Scientist: The target is a Myxococcota valyl-tRNA synthetase tRNA-binding arm domain-containing protein.

Target sequence: MNTETIKADVEKNIEKLAGLRDEVKVKLHLASLDAKQEWDDKIAPHVVNAEAAAKEITDASRAKLQEAIQKVEAFLGKLRD

Starting nanobody, numbered sequentially: QVQLQESGGGLVQAGGSLRLSCAASGYPVSNLGVGWYRQAPGKEREFVAAIRRSGSTDYADSVKGRFTISRDNAKNTVYLQMNSLKPEDTAVYYCAALRLDGGADLYWGQGTQVTVSS

Co-folded model of the target and the binder:
């Protein structure tokens, strides 16, 4: 994957992760306390790490963003189901 | 689906009180998580208070002890009692509701303006 493609992917996924995180933050206040605890314990650290890593555009930060997005999407799916 | 209508906003002097109402239609409020969010000009929307399906409540630190959220299932309405109001409470207040049993759908009201003058 060339540098221009990696940059575009990281920039797109930074925005996607921020949107998903904001959606979760609103929903968590209204959801169950168990869901809030699961987010705080299991999902939020991956988001924090991925956003910090994305300050540098690398293959590693791209991978961390993709992993964090997948985890947040799975968590949102549990809430929707 | 679920529709939310806020009311009760207005102009009040610092130290005063207001009660906001969020009337829900289309679904029983007893099966919703309901909360209040507010947005002041030039700021991000922030959490104020929530009452969950279970009846448990949560408050932003800035409003604890001054604001009380409650639910009236017979009227299908959630209230936010706001006491000891300060100028920094000035914002548009939005009601939000979460329906977990229908795919975790989130619904928003149109907002009601609260202005606290000193």
């Amino acid at each position: 994957m060339n540098t221009e493609t990696i940059k575009a992917d990281v920039e797109k996924n930074i925005e996607k992760l921020a949107g998903l995180r904001d959606e979760v933050k609103v929903k968590l206040h209204l959801a169950s306390l168990d869901a809030k605890q699961e987010w705080d314990d299991k999902i939020a650290p991956h988001v924090v790490n991925a956003e910090a890593a994305a300050k540098e555009i690398t293959d590693a930060s791209r991978a961390k963003l993709q992993e964090a997005i997948q985890k947040v999407e799975a968590f949102l799916g549990k809430l929707r189901d | 689906q679920v529709q939310l209508q806020e009311s009760g906003g207005g102009l009040v002097q610092a130290g005063g009180s207001l009660r906001l109402s969020c009337a829900a239609s289309g679904y029983p409020v007893s099966n919703l998580g309901v909360g209040w969010y507010r947005q002041a000009p030039g700021k991000e929307r922030e959490f104020v208070a929530a009452i969950r399906r279970s009846g448990s409540t949560d408050y932003a630190d800035s409003v604890k002890g001054r604001f009380t959220i409650s639910r009236d299932n017979a009227k299908n309405t959630v209230y936010l009692q706001m006491n000891s109001l300060k100028p920094e409470d000035t914002a548009v207040y939005y009601c939000a509701a979460l329906r977990l049993d229908g795919g975790a759908d989130l619904y928003w009201g149109q907002g009601t303006q609260v202005t606290v003058s000193s």

Colleague: All structures and effects here come from computation rather than experiment.

Scientist: What does S54R+L100S+D105T do to the nanobody?

Colleague: Predicted affinity increases, making this the baseline. Positions 54 in CDR2 and 105 in CDR3 have no stable target contact before or after. At 100, leucine grazes target L79 and R80, while serine grazes R80 and D81. Such marginal contacts leave the gain unexplained.

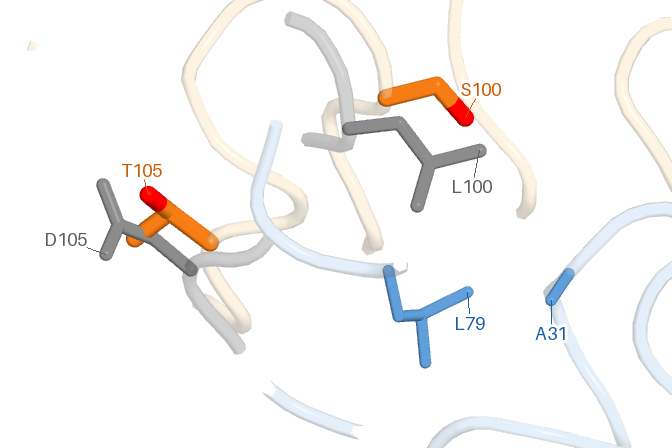
L100S and D105T with target A31 and L79; in close-ups, old side chains are gray, new ones orange and target residues blue. Throughout, dashed lines are the polar contacts of just the one model drawn; the text follows the consensus of the predictions, so the two can differ.

Scientist: And A50G+D58E, in CDR2?

Colleague: That is a better predicted binder and becomes the baseline. D58 only brushes target H29, whereas E58 hydrogen-bonds to it, plausibly because the extra methylene extends the carboxylate's reach. Position 50 loses its faint touch on H29, and binder R52 gains contact with target L30. Either mutation could contribute.

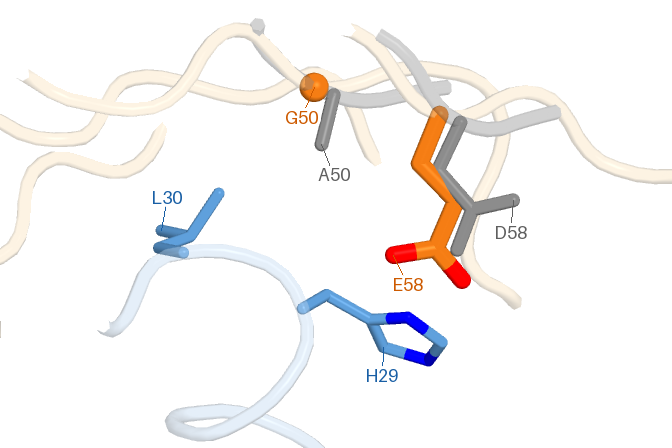
A50G and D58E with target H29 and L30.

Scientist: What about G102S+G103L, in CDR3?

Colleague: A large predicted gain, and both are carried forward. Neither glycine holds a contact, nor does S102. L103, however, nestles against target F75, L76 and R80, and its backbone hydrogen-bonds to K27. Binder D101 gains a backbone-to-backbone bond with R80, although R52 releases target L30 and A104 releases L79. Leucine probably anchors the loop on a hydrophobic patch, while replacing two glycines may stiffen it.

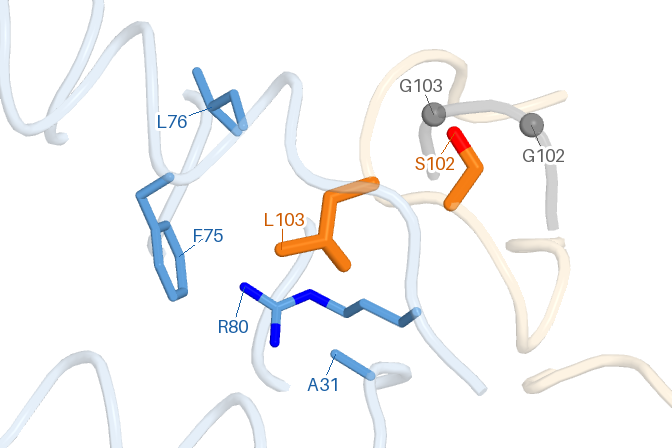
G103L and G102S with target A31, F75, L76 and R80, the old binder overlaid on the new pose.

Scientist: How does D101T+L103F compare?

Colleague: Predicted affinity decreases sharply, so the baseline stays. F103 lies against target G77 and R80, giving up F75, L76 and the bond to K27. T101 loses the backbone bond to R80. A rigid ring may not fit where branched leucine does, though the threonine could also be responsible.

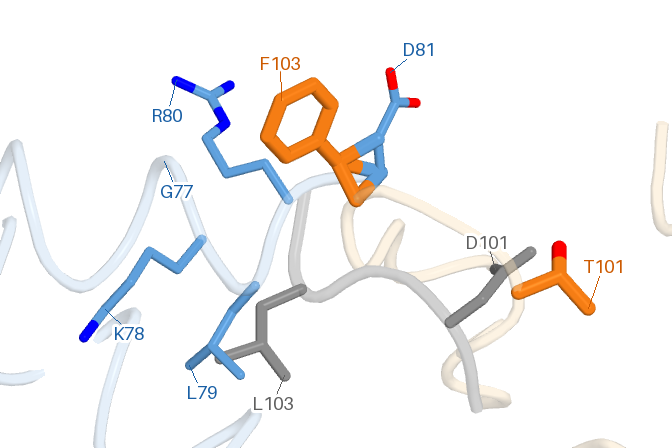
L103F and D101T with target G77 through D81, the old binder overlaid on the new pose.

Scientist: What happens with V34I+L98K+S100T?

Colleague: The calculation strongly disfavors it and yields no reliable pose, so the new contacts are unknown. In the baseline, V34 in CDR1 and S100 only skim the target, but L98 in CDR3 rests against target K27, L30 and A31. Putting a charge on that largely nonpolar surface, beside another lysine, is a plausible cost.

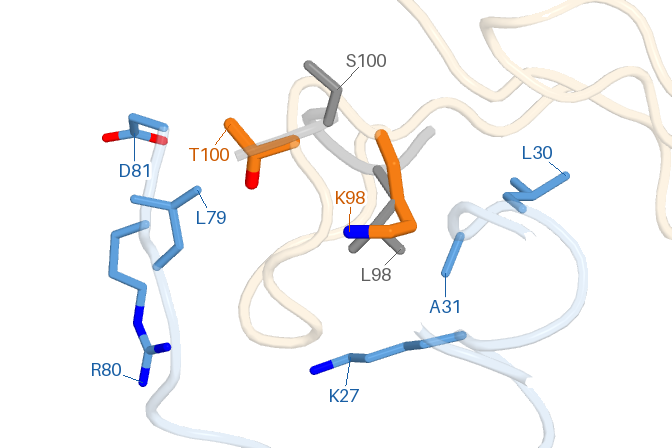
L98K and S100T with target K27, L30, A31 and L79 through D81.

Scientist: And R52F+L103G?

Colleague: A far poorer predicted binder, with uncertain placement. Baseline R52 hydrogen-bonds to the backbone of target L28, H29 and A31 and leans on L33. Arginine suits exposed carbonyls near a helix end, whereas phenylalanine's ring cannot donate those bonds. Glycine also removes the leucine at 103, so two likely anchors go together.

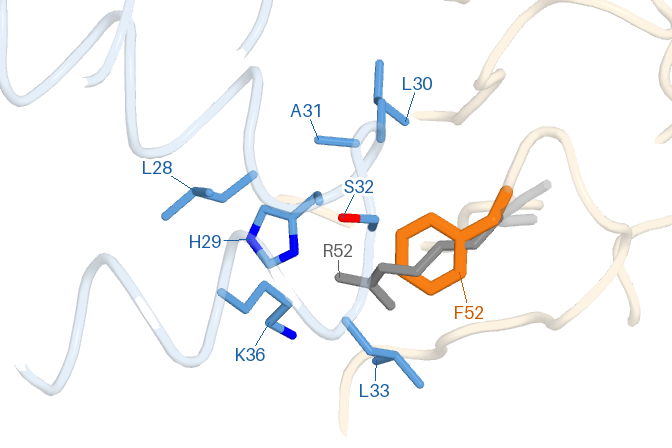
R52F with target L28 through L33 and K36.

Scientist: What comes of L98F+D101H+A104T?

Colleague: A large predicted loss, without a trustworthy pose. These CDR3 positions normally supply packing at 98 and backbone bonds from 101 to target R80 and from 104 to target K27. Bulkier side chains might displace the loop, but no single mutation can be blamed.

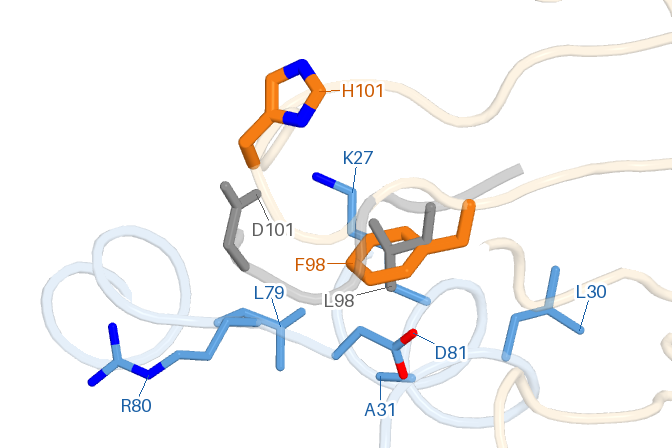
L98F and D101H with target K27, L30, A31 and L79 through D81.

Scientist: How about E58I+L98V+L106V?

Colleague: That is expected to reduce affinity greatly, and the complex cannot be modelled with confidence. Isoleucine cannot reproduce E58's hydrogen bond to target H29. Binder L98 and L106 both contact target K27, with L106 also covering V26, and the shorter valines may fall short of that surface.

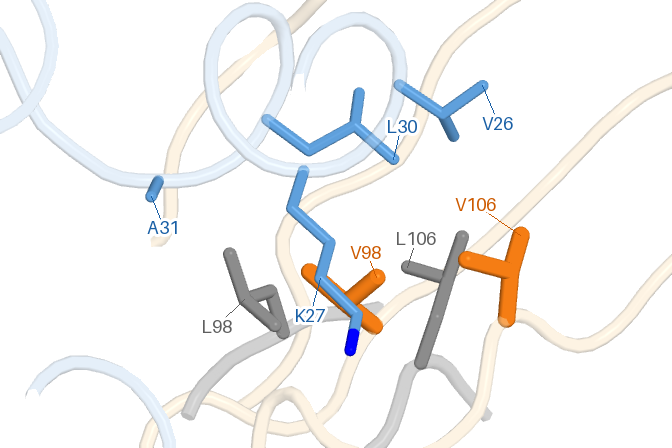
L106V and L98V with target V26, K27, L30 and A31.

Scientist: What does L103Y+A104F give?

Colleague: It is heavily disfavored by the calculation. Y103 merely grazes target L79 and R80, abandoning leucine's contacts. F104 keeps its backbone bond to K27 and reaches L76, and binder R52 regains L30, but D101's bond to R80 disappears. As with F103, an aromatic ring seems a poor substitute for leucine.

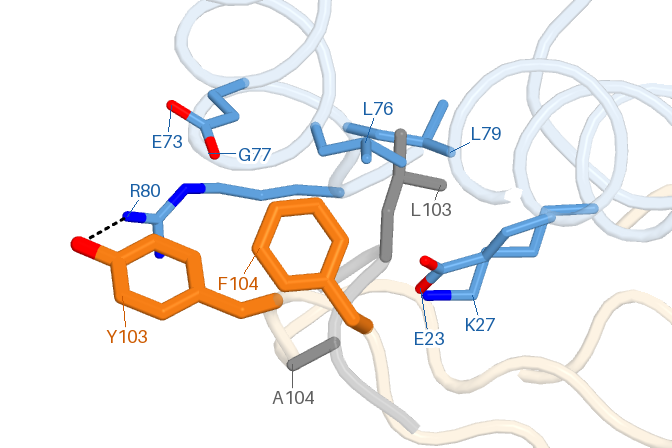
L103Y and A104F with target residues including K27, L76, L79 and R80, the old binder overlaid on the new pose.

Scientist: And G50L+A104G?

Colleague: Predicted affinity falls steeply, and no dependable pose emerges. Baseline G50 just touches target L30, so leucine might crowd that spot. Glycine at 104 could still make the backbone bond to target K27, but may loosen the loop presenting it.

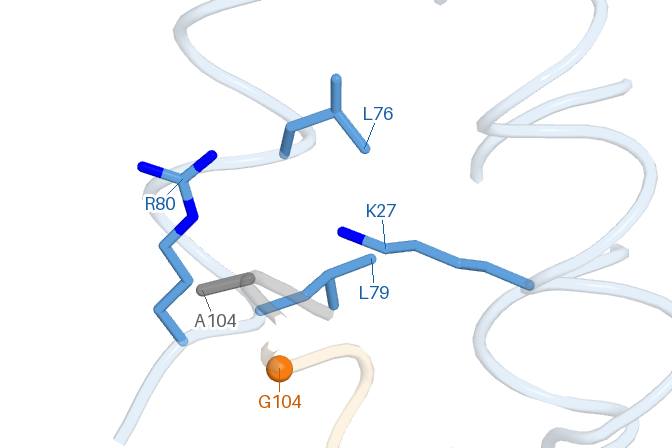
A104G with target K27, L76, L79 and R80.

Scientist: What about G50L+S56T?

Colleague: Another much poorer predicted binder with an unresolved pose. S56 in CDR2 only brushes target L33, and threonine is a modest change. Since both variants containing L50 lose a clear pose, limited room there is a reasonable inference, though neither isolates it.

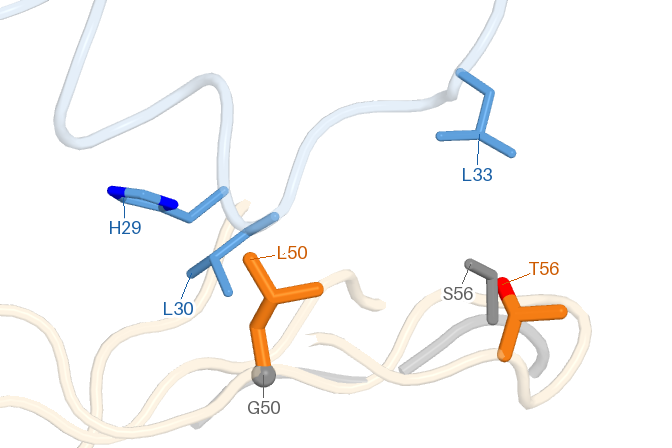
G50L and S56T with target H29, L30 and L33, the variant overlaid on the earlier pose.

Scientist: How does R52M+S56W+A96T fare?

Colleague: The predicted loss is large and the binding geometry uncertain. Methionine is long and flexible but, like phenylalanine, lacks arginine's donors for the target backbone. The other mutations add bulk where binder S56 and A96 lightly touch target L33 and L30, respectively, which could also interfere.

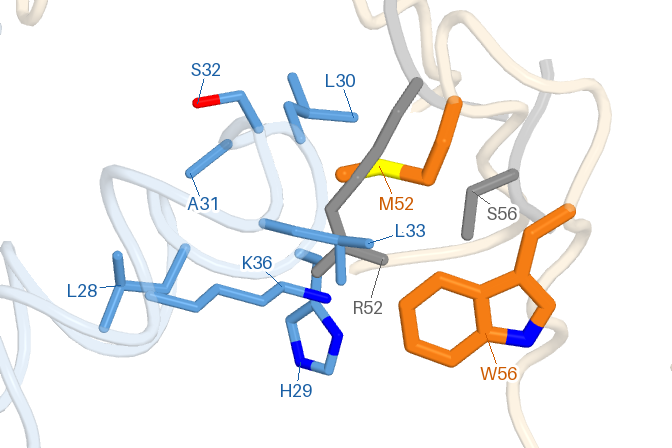
R52M and S56W with target L28 through L33 and K36.

Scientist: And L98K+L103I+L106P?

Colleague: It is expected to reduce affinity substantially, with no credible pose. All three leucines pack against the target in the baseline. Lysine adds charge, isoleucine branches closer to the backbone, and proline restricts the backbone's shape. This variant cannot tell us whether I103 alone is tolerated.

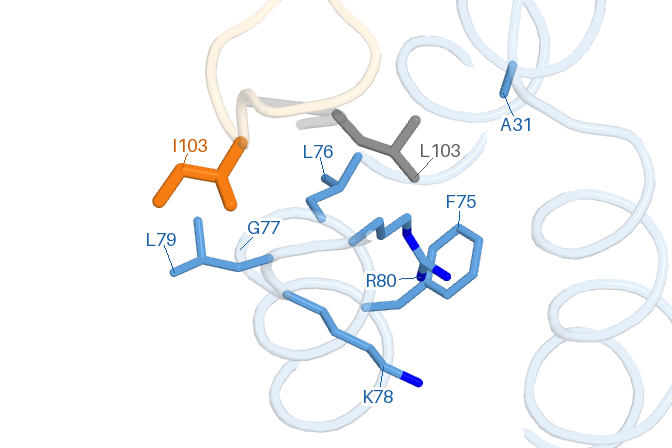
L103I with target A31 and F75 through R80, the variant overlaid on the earlier pose.

Scientist: What is the effect of E58D+L103G?

Colleague: Predicted affinity decreases markedly. Both mutations restore starting residues. D58 slips back to brushing target H29, and G103 only skims L79, R80 and D81. Binder A104 regains L79, but D101 loses its bond to R80. This mirrors the earlier gains, supporting roles for glutamate's reach and leucine's packing without separating them.

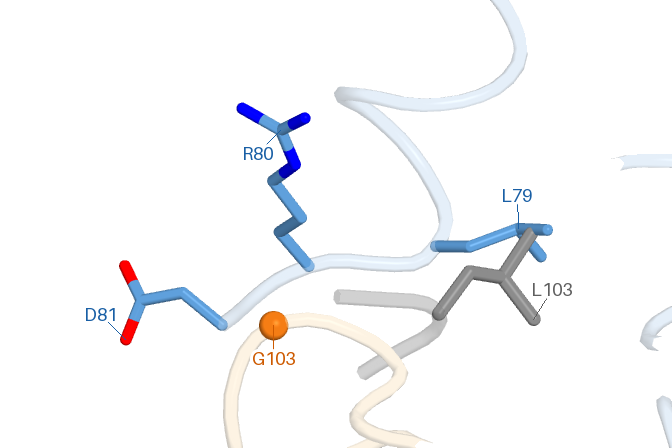
L103G with target L79, R80 and D81, the old binder overlaid on the new pose.

Scientist: What about L103P+A104S?

Colleague: The calculation strongly disfavors it. P103 hardly reaches target L79, S104 settles against it, and both backbone bonds to K27 vanish. Binder E58 adds packing against H29, but D101 loses R80 and framework W108 loses V26. Proline lacks a backbone NH and may reshape the loop, disturbing contacts beyond its own.

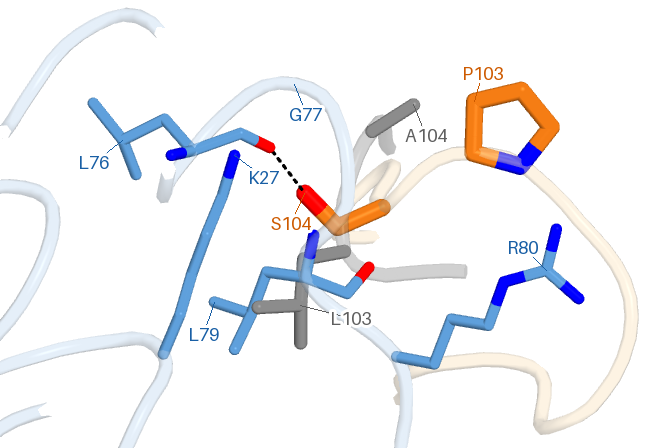
L103P and A104S with target K27, L76, G77, L79 and R80, the old binder overlaid on the new pose.

Scientist: And D101E+A104S?

Colleague: A predicted loss, though a more moderate one. S104 keeps the backbone bond to target K27, and binder L103 adds packing there, but E101 loses the bond to R80. With charge unchanged, aspartate's shorter side chain may matter for loop shape, although serine could contribute.

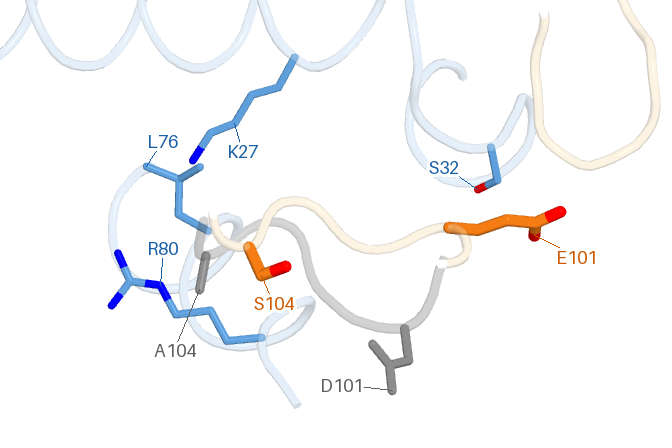
A104S and D101E with target K27, S32, L76 and R80.

Scientist: Which design comes out best overall?

Colleague: The baseline carrying A50G+S54R+D58E+L100S+G102S+G103L+D105T. It is a far better predicted binder than the start, with a confidently modelled interface.

Its sequence: QVQLQESGGGLVQAGGSLRLSCAASGYPVSNLGVGWYRQAPGKEREFVAGIRRRGSTEYADSVKGRFTISRDNAKNTVYLQMNSLKPEDTAVYYCAALRSDSLATLYWGQGTQVTVSS

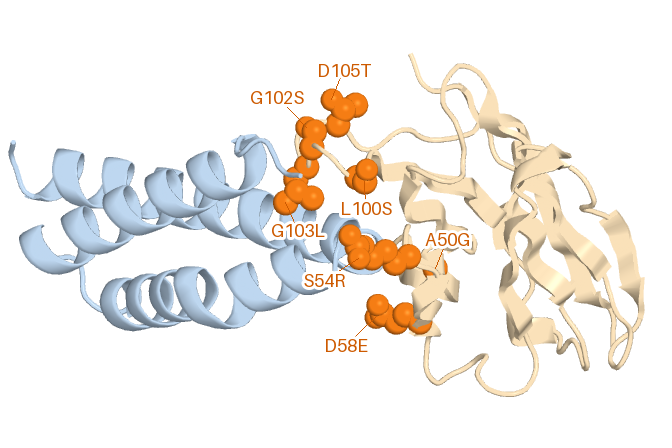
The final complex, with the target pale blue, the binder pale orange and side chains differing from the start as orange spheres.

Scientist: So what does this target want from a binder?

Colleague: The predictions favor leucine at binder position 103 against target F75, L76 and R80, and leucines at 98 and 106 covering target V26, K27, L30 and A31. They favor a CDR3 shape that lets the backbone of D101 bond to target R80, and those of L103 and A104 to K27.

In CDR2, they favor arginine at 52 for the target backbone around H29, glutamate at 58 for H29 itself, and a small residue at 50. Framework Y37 and W108 cover target V26, with Y37 also bonding to its backbone, and F47 rests on H29, though none of these three is varied.

The calculation disfavors variants with aromatics, glycine or proline at 103, nonpolar residues at 52, leucine at 50, or replacements at 98, 101 or 104. Because mutations always come in combination, each individual preference remains an inference.